Mutational analysis of a minibinder against ribonuclease VapC

The target is ribonuclease VapC from Actinomycetales bacterium mxb001, modelled with the sequence: MIVPDVNLLLYAMNYDSDQHEAAWTWWESAQHGPERIGLAWSVITAYIRLTTSPVVMPRPLSVEQATADARSWTESPLTDMLVPGSEHLHVMERLLDEAGNGGELTSDAHLAALAMENAGTVFSTDHDFARFPSIRWVNPLDR

The starting design is an 80-residue minibinder: MLSEEEIKEIVKKAIEEVYEENLTEEEKSRLTEEDMEQIEKLAELTLKRIERHKEGYKDPGESLKEGIFMAFKYFIKKNQ

In silico complex, binder last:
Amino acid sequence: MIVPDVNLLLYAMNYDSDQHEAAWTWWESAQHGPERIGLAWSVITAYIRLTTSPVVMPRPLSVEQATADARSWTESPLTDMLVPGSEHLHVMERLLDEAGNGGELTSDAHLAALAMENAGTVFSTDHDFARFPSIRWVNPLDR
Amino acid sequence: MLSEEEIKEIVKKAIEEVYEENLTEEEKSRLTEEDMEQIEKLAELTLKRIERHKEGYKDPGESLKEGIFMAFKYFIKKNQ
């Protein structure tokens, strides 16, 4: 199971990013198998927030455009929407203990915990995921 | 701008082409009606993405058929 971080989706949908073509090619291919996509609602809400923000984006998307993108991912038959299990906070605590820190790592730990609960791999360009030795993490753009 | 009817027609034609030209009889036998409905849904989402993001696709027709082929392989392998 591929569990994408928001940064990959931002690169894929931002034509002005230096990593756009690589992220786009990877993300389009990933949506057709052979692995399932595991999507977190925290990733979807961050995508919509960041892509519609004129502070973040030089050419922000409309809400209609951002939600059309999100809908194409959430409605896919190859997508599982990830929901925290009963042990979710305990898994997050272990991950934050492994990193020796909280703060800005808390959202990364949430995504990592969702991936662990579903036997998934976190796909992200954010090297902070290396601070969680118990998870599988891949940077799909690294070559 | 493609209508919903045009999208469904393009997708059904592309699915039939990949199914007949790229699958063995044994592979075809592993696909259920439910699998075909899910492949159709995925292909519709893919074609709608192609229409929203025209610059991201060098060859839209081939991109759609590649996505359909990969979806077929997923459902065939899932049923093994």

All structures and effects on binding described here are computational predictions rather than measurements.

1. The first variant carries Gly67Met in helix 4 of the binder, where the glycine only grazes target His32. The mutation is expected to reduce affinity, and the starting design remains the parent. Met67 packs against target Glu28 and His32, while binder Tyr74 stops packing on target Arg36. The long, flexible side chain may fill this space at some cost to the fit further along the helix, although the contacts alone do not establish this.

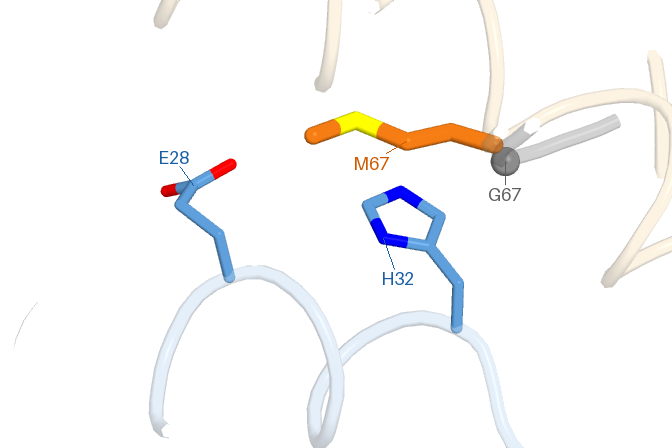
Gly67Met beside target Glu28 and His32, with the old residue in gray, the new side chain in orange and target residues in blue. Throughout, dashed lines are the polar contacts of just the one model drawn; the text goes by what most predictions agree on, which may be fewer bonds.

2. Ile39Val shortens a side chain in binder helix 3 that has no persistent contact with the target. Predicted affinity is essentially unchanged, and the parent is kept. Val39 also stays clear of the target, so the missing methyl group probably matters little to the interface.

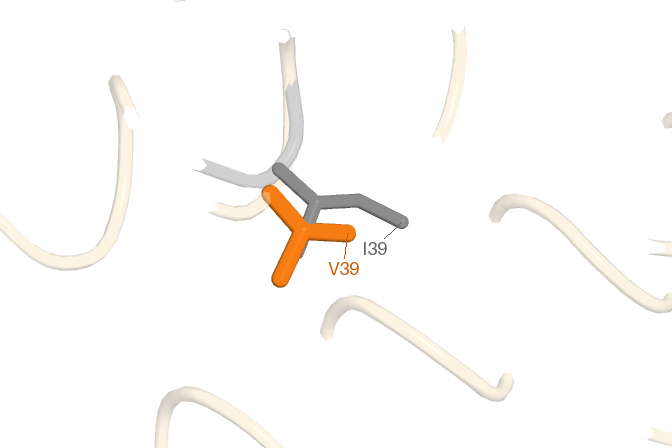
Ile39Val, with no target residue near enough to be shown.

3. Arg49His replaces a helix 3 arginine that forms a salt bridge with target Glu28 and a hydrogen bond with target Gln31. A large reduction in affinity is expected, and the variant is discarded. His49 packs on target Met13 and hydrogen bonds to Glu28, but the salt bridge and the bond to Gln31 are gone. Elsewhere, binder His53 loses its hydrogen bond to target Tyr15, and binder Lys41 gains one to the backbone of target Glu75. Histidine is shorter than arginine and mostly neutral, which suggests that this site depends on a positive charge with long reach.

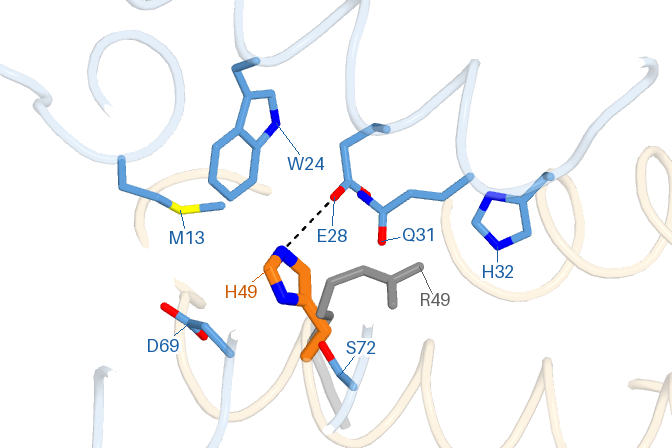
Arg49His among target Met13, Trp24, Glu28, Gln31, His32, Asp69 and Ser72.

4. Gly56Asn lies in the binder loop between helices 3 and 4, where the glycine backbone hydrogen bonds to target Trp24. This mutation is expected to enhance affinity, and the variant becomes the parent. Asn56 packs against target Tyr15 and Trp24 and forms a hydrogen bond with target His20. A small amide appears well suited to this aromatic patch, since it can lie against the rings while offering a partner to their polar atoms.

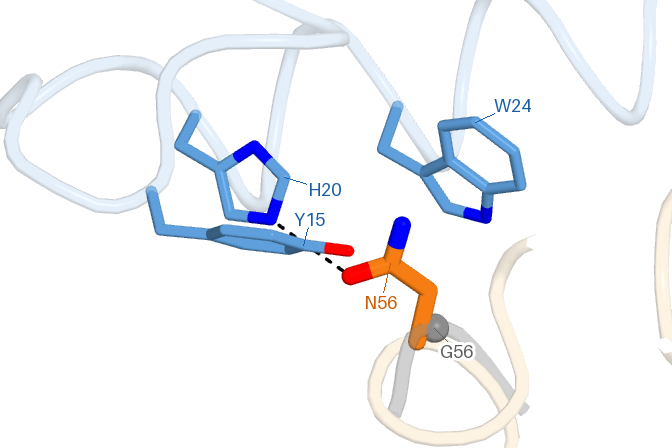
Gly56Asn with target Tyr15, His20 and Trp24.

5. The next variant combines Lys41Phe + Thr46Val + Glu55Asp + Phe75Trp. In the parent's helix 3, Lys41 lightly touches target Glu75 and Pro77, and Thr46 both packs on and hydrogen bonds to target His32. Binder Glu55, in the loop, rests on target Tyr15, and binder Phe75, in helix 4, on target Leu78. Together the mutations are expected to reduce affinity sharply, so none is retained. Phe41 packs on target Glu75 and Pro77, Trp75 covers target Pro77 and Leu78, and binder Arg49 gains contacts with target Gln31 and His32. However, Val46 keeps only its packing on His32, Asp55 loses touch with the target, and binder Leu42 leaves His32. Removing the threonine hydroxyl and the positive charge near target Glu75 may outweigh the added aromatic packing, but the individual effects cannot be separated.

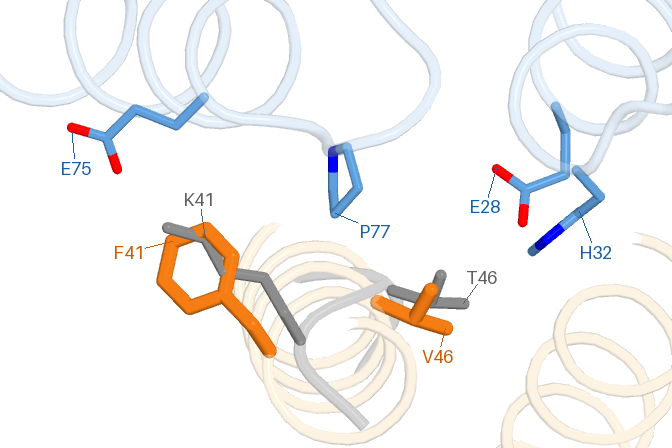
Lys41Phe and Thr46Val with target Glu28, His32, Glu75 and Pro77.

6. Arg30Tyr alters a residue in binder helix 2 that makes no lasting contact with the target. No appreciable effect on affinity is expected, and the parent stands. The tyrosine finds no partner on the target either, which probably explains why exchanging a charge for a ring counts for so little.

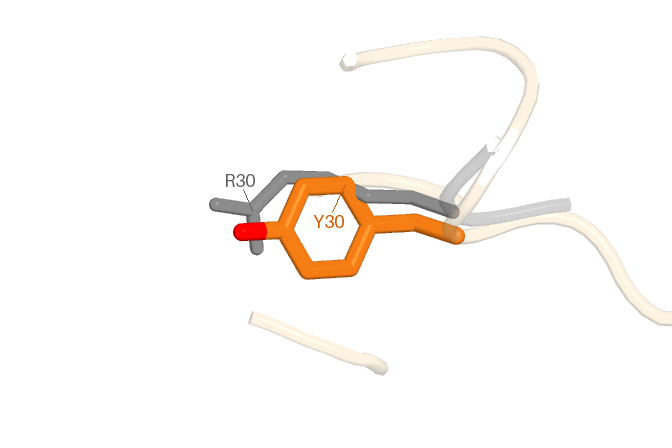
Arg30Tyr, which has no target residue close enough to draw.

7. His53Gln changes a binder loop residue that packs on target Trp24 and hydrogen bonds to target Asp69. The variant is expected to have much lower affinity and is not carried forward. Gln53 hydrogen bonds to Trp24 but preserves neither original interaction. Packing is also lost between binder Leu42 and target His32, binder Arg49 and target Trp24, and binder Arg52 and target Ala68, although binder Lys41 gains a hydrogen bond to the backbone of target Glu75. Polarity alone thus seems insufficient, and a flat ring that also reaches Asp69 may help to seat the neighbouring helix.

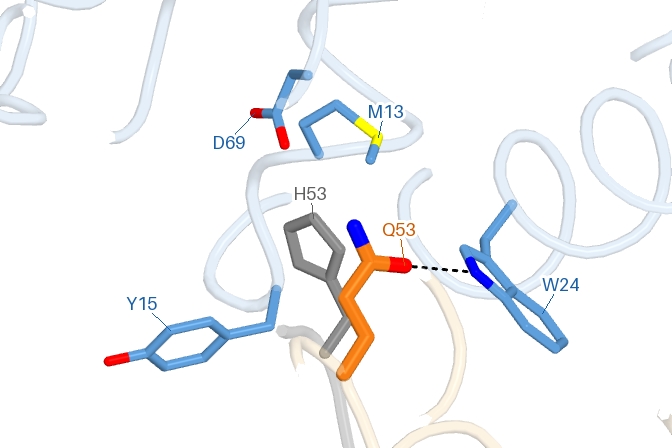
His53Gln with target Met13, Tyr15, Trp24 and Asp69.

8. Met1Gly + Gln38Asp + Leu42Ile + Glu66Lys alters both the interface and positions away from it. In binder helix 3, Gln38 packs on target Pro77, and Leu42 on target His32, Pro77 and Leu78. Binder Met1, at the N-terminus, and Glu66, in helix 4, have no steady target contacts. The combination is expected to enhance affinity, and all four mutations pass into the new parent. Asp38 still rests on Pro77, Ile42 packs on Pro77 and Leu78 without His32, and binder Lys41 now packs on Pro77 as well. Gly1 and Lys66 remain outside the interface. Helix 3 may fit more closely against this hydrophobic target loop, but no single mutation can be given the credit.

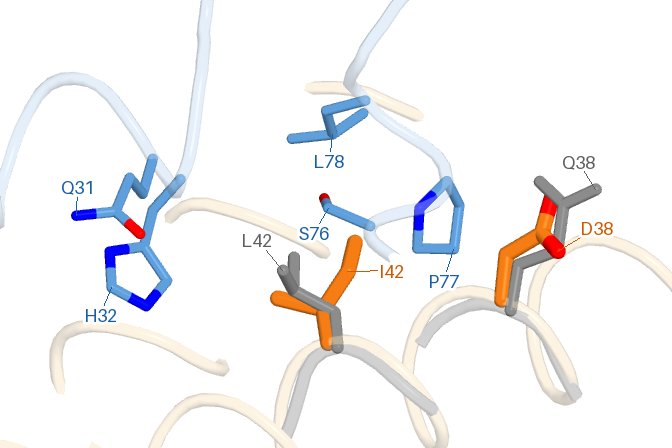
Leu42Ile and Gln38Asp with target Gln31, His32, Ser76, Pro77 and Leu78.

9. Ile42Phe puts an aromatic ring in place of the isoleucine that packs on target Pro77 and Leu78. Affinity is expected to fall, so Ile42 stays. Phe42 contacts target His32 and Pro77 but not Leu78. Binder Thr46 loses its hydrogen bond to His32 and binder Lys41 its packing on Pro77, while binder Arg52 gains a hydrogen bond to the backbone of target Ala68. The ring is probably too bulky for a site that accommodates leucine or isoleucine, and so disturbs its neighbours.

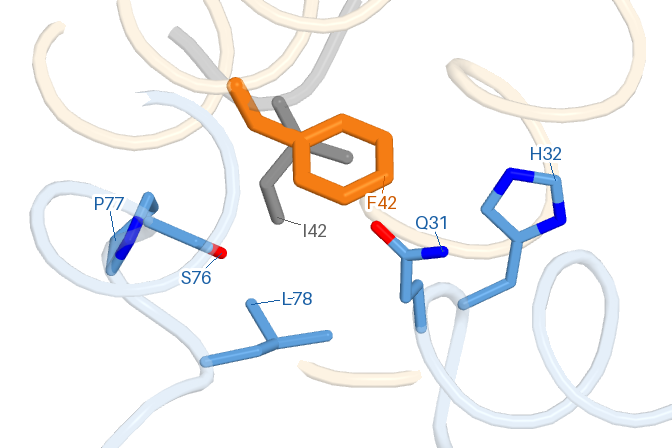
Ile42Phe with target Gln31, His32, Ser76, Pro77 and Leu78.

10. Arg49Pro + Glu55Tyr + Lys58Leu + Tyr74Glu spans binder helix 3, the loop and helix 4. Arg49 packs on target Trp24, pairs with target Glu28 and hydrogen bonds to target Gln31. Tyr74 packs on target Pro34, Arg36 and Leu78 and also hydrogen bonds to Arg36. Glu55 merely brushes target Tyr15, and Lys58 has no stable contact. The variant is expected to reduce affinity severely and is set aside. Its position on the target cannot be modelled reliably, so no new contacts can be assigned. Proline removes the charge at position 49 and may distort the helix, while glutamate lacks the broad ring of Tyr74. Either could contribute, and the loop mutations cannot be excluded.

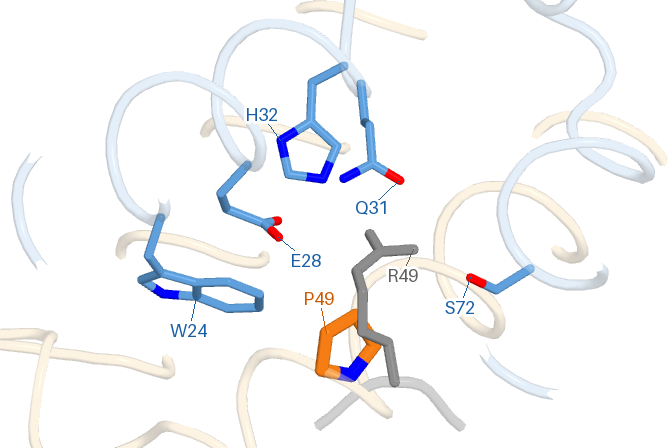
Arg49Pro with target Trp24, Glu28, Gln31, His32 and Ser72.

11. Glu40Phe affects a position in binder helix 3 that does not engage the target. Affinity is expected to stay about the same, and the parent is unchanged. Phe40 makes no steady contact either, suggesting that added hydrophobic surface is of little use unless it faces the target.

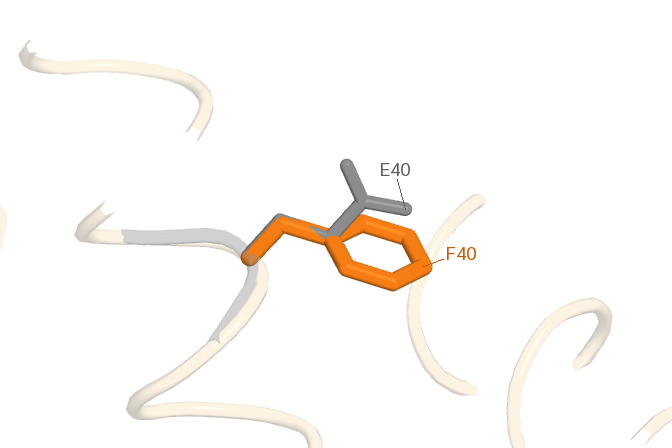
Glu40Phe, with no target residue within drawing distance.

12. His53Tyr replaces the loop histidine, which in the present parent packs on target Met13 and Trp24 and hydrogen bonds to target Tyr15 and Asp69. The expected affinity is comparable to that of the parent, which keeps His53. Tyr53 packs on Trp24 and Asp69 and retains the hydrogen bond to Asp69. The contacts with Met13 and Tyr15 disappear, as does the bond from binder Arg52 to target Ser72. The contrast with glutamine supports the inference that an aromatic ring able to donate a hydrogen bond to Asp69 is what matters here.

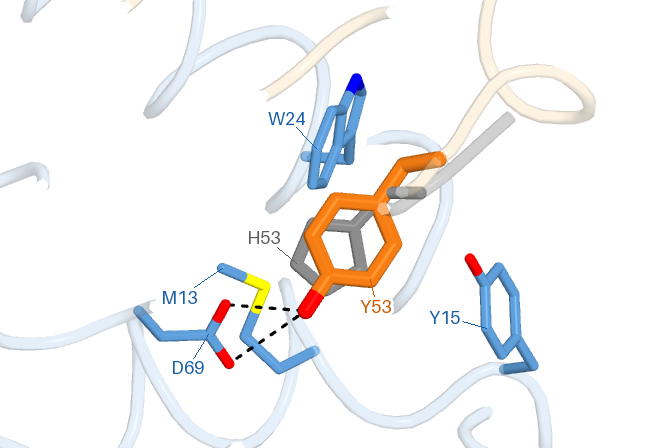
His53Tyr with target Met13, Tyr15, Trp24 and Asp69.

13. The next variant carries Asp38Pro + Arg52Glu + Glu55Gln + Phe75Tyr. In the parent, Arg52 of helix 3 packs on target Ala68, forms a salt bridge with target Asp69 and hydrogen bonds to target Ser72. Binder Asp38 and Phe75 pack on target Pro77 and Leu78 respectively, and binder Glu55 skims target Tyr15. These mutations are expected to reduce affinity and are dropped. The binder adopts a different pose, in which Pro38, Glu52 and Gln55 have no steady contacts and Tyr75 only grazes target Gly33. Repulsion between Glu52 and Asp69 could disfavour the original pose, though this mutation is not tested alone.

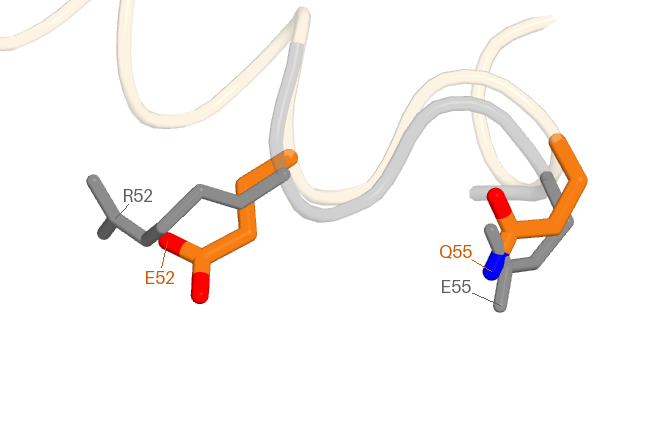
Arg52Glu and Glu55Gln, with the old binder superposed on the new pose and no target residue near enough to be shown.

14. Asn22Glu introduces a negative charge into binder helix 1, at a residue with no regular target contact. It is expected to leave affinity much as it is, and the parent is retained. Glu22 likewise lies outside the interface, presumably too far away for its charge to matter.

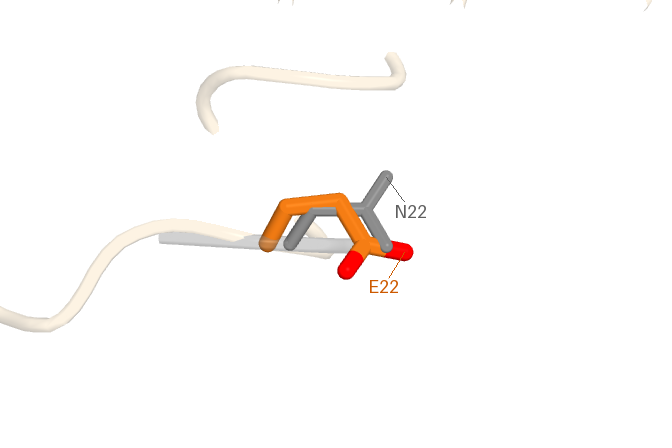
Asn22Glu, with no target residue close enough to appear.

15. Asn56Leu replaces the loop asparagine, which in this parent hydrogen bonds to target Tyr15 and His20 and packs on target Tyr15 and Trp24. Lower affinity is expected, and Asn56 is kept. Leu56 packs on Tyr15, His20 and Trp24, but its side chain cannot form hydrogen bonds, and binder His53 no longer packs on Trp24. Since asparagine outperforms both glycine and the similarly sized leucine, its advantage probably rests on the amide as well as on filling space.

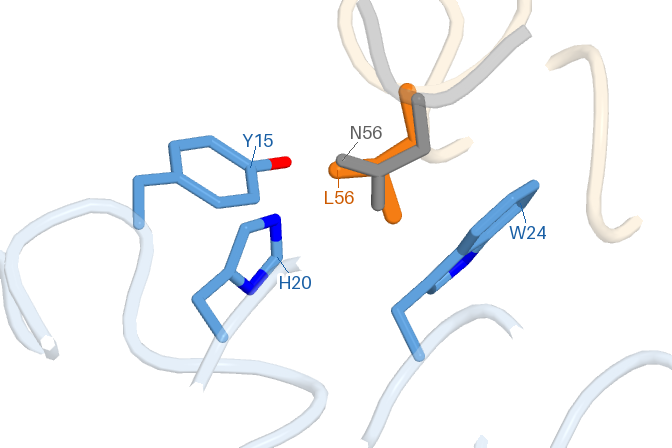
Asn56Leu with target Tyr15, His20 and Trp24.

16. Gly67Leu returns to the helix 4 glycine, which still makes only glancing contact with target His32. The mutation is expected to enhance affinity and is adopted. Leu67 packs on target Glu28 and His32, and binder Met70 gains packing on target Ser29. Binder Arg49 takes over the hydrogen bond to target Ser72 from binder Arg52, which now bonds to the backbone of target Ala68, while binder Tyr57 stops packing on Glu28. Methionine reaches the same target residues with the opposite outcome, albeit in an earlier parent, so these contacts do not explain the difference. The more compact, branched leucine may fill the gap without disturbing the packing of binder Tyr74 on target Arg36.

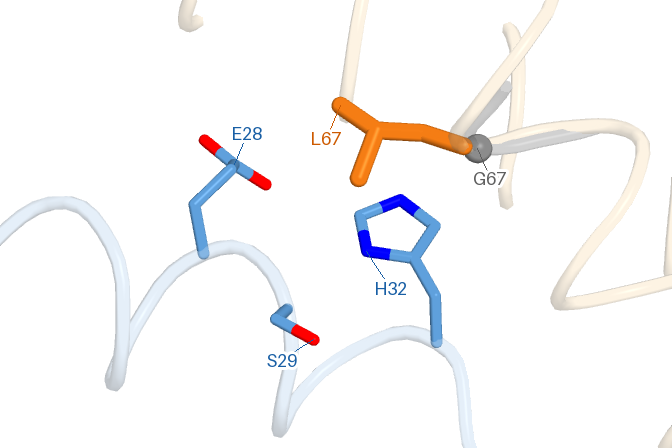
Gly67Leu with target Glu28, Ser29 and His32.

This variant is the best overall and differs from the starting design by Met1Gly + Gln38Asp + Leu42Ile + Gly56Asn + Glu66Lys + Gly67Leu. Its interface is modelled with confidence, and its affinity is expected to be much higher than at the start. Its sequence is: GLSEEEIKEIVKKAIEEVYEENLTEEEKSRLTEEDMEDIEKIAELTLKRIERHKENYKDPGESLKKLIFMAFKYFIKKNQ

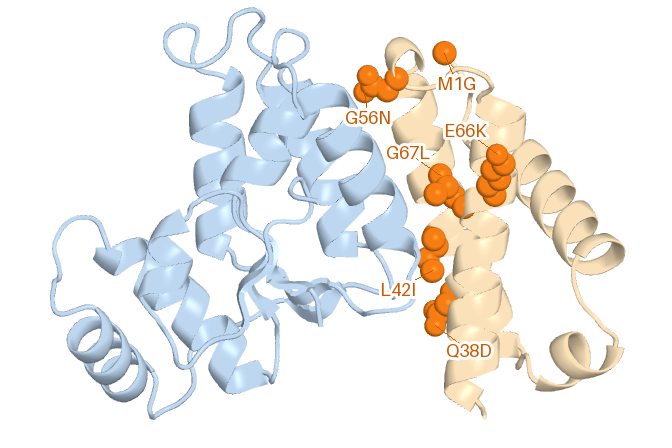
The final complex, with the target in pale blue, the binder in pale orange and side chains that differ from the starting design as orange spheres.

The predictions favour a binder that meets this target's acidic residues with long, positively charged side chains. The clearest case is binder Arg49, which pairs with target Glu28 and reaches target Gln31 and Ser72. Binder Arg52 and Lys41 pair with target Asp69 and Glu75, although both are mutated only in combinations. In the binder loop, position 53 favours histidine or tyrosine between target Trp24 and Asp69, and position 56 favours asparagine against target Tyr15, His20 and Trp24.

Around these polar contacts, the predictions favour aliphatic side chains of moderate size: isoleucine or leucine at binder position 42 against target Pro77 and Leu78, and leucine at 67 against target Glu28 and His32. Binder Thr46 on target His32 and binder Tyr74 on target Pro34, Arg36 and Leu78 also seem worth preserving, on less direct evidence. The changes to avoid are those that remove the charge at 49, the ring at 53 or the amide at 56, along with phenylalanine at 42, methionine at 67 and, less certainly, an acid at 52. The substitutions tried at positions 22, 30, 39 and 40, which lie off the interface, are expected to make little difference.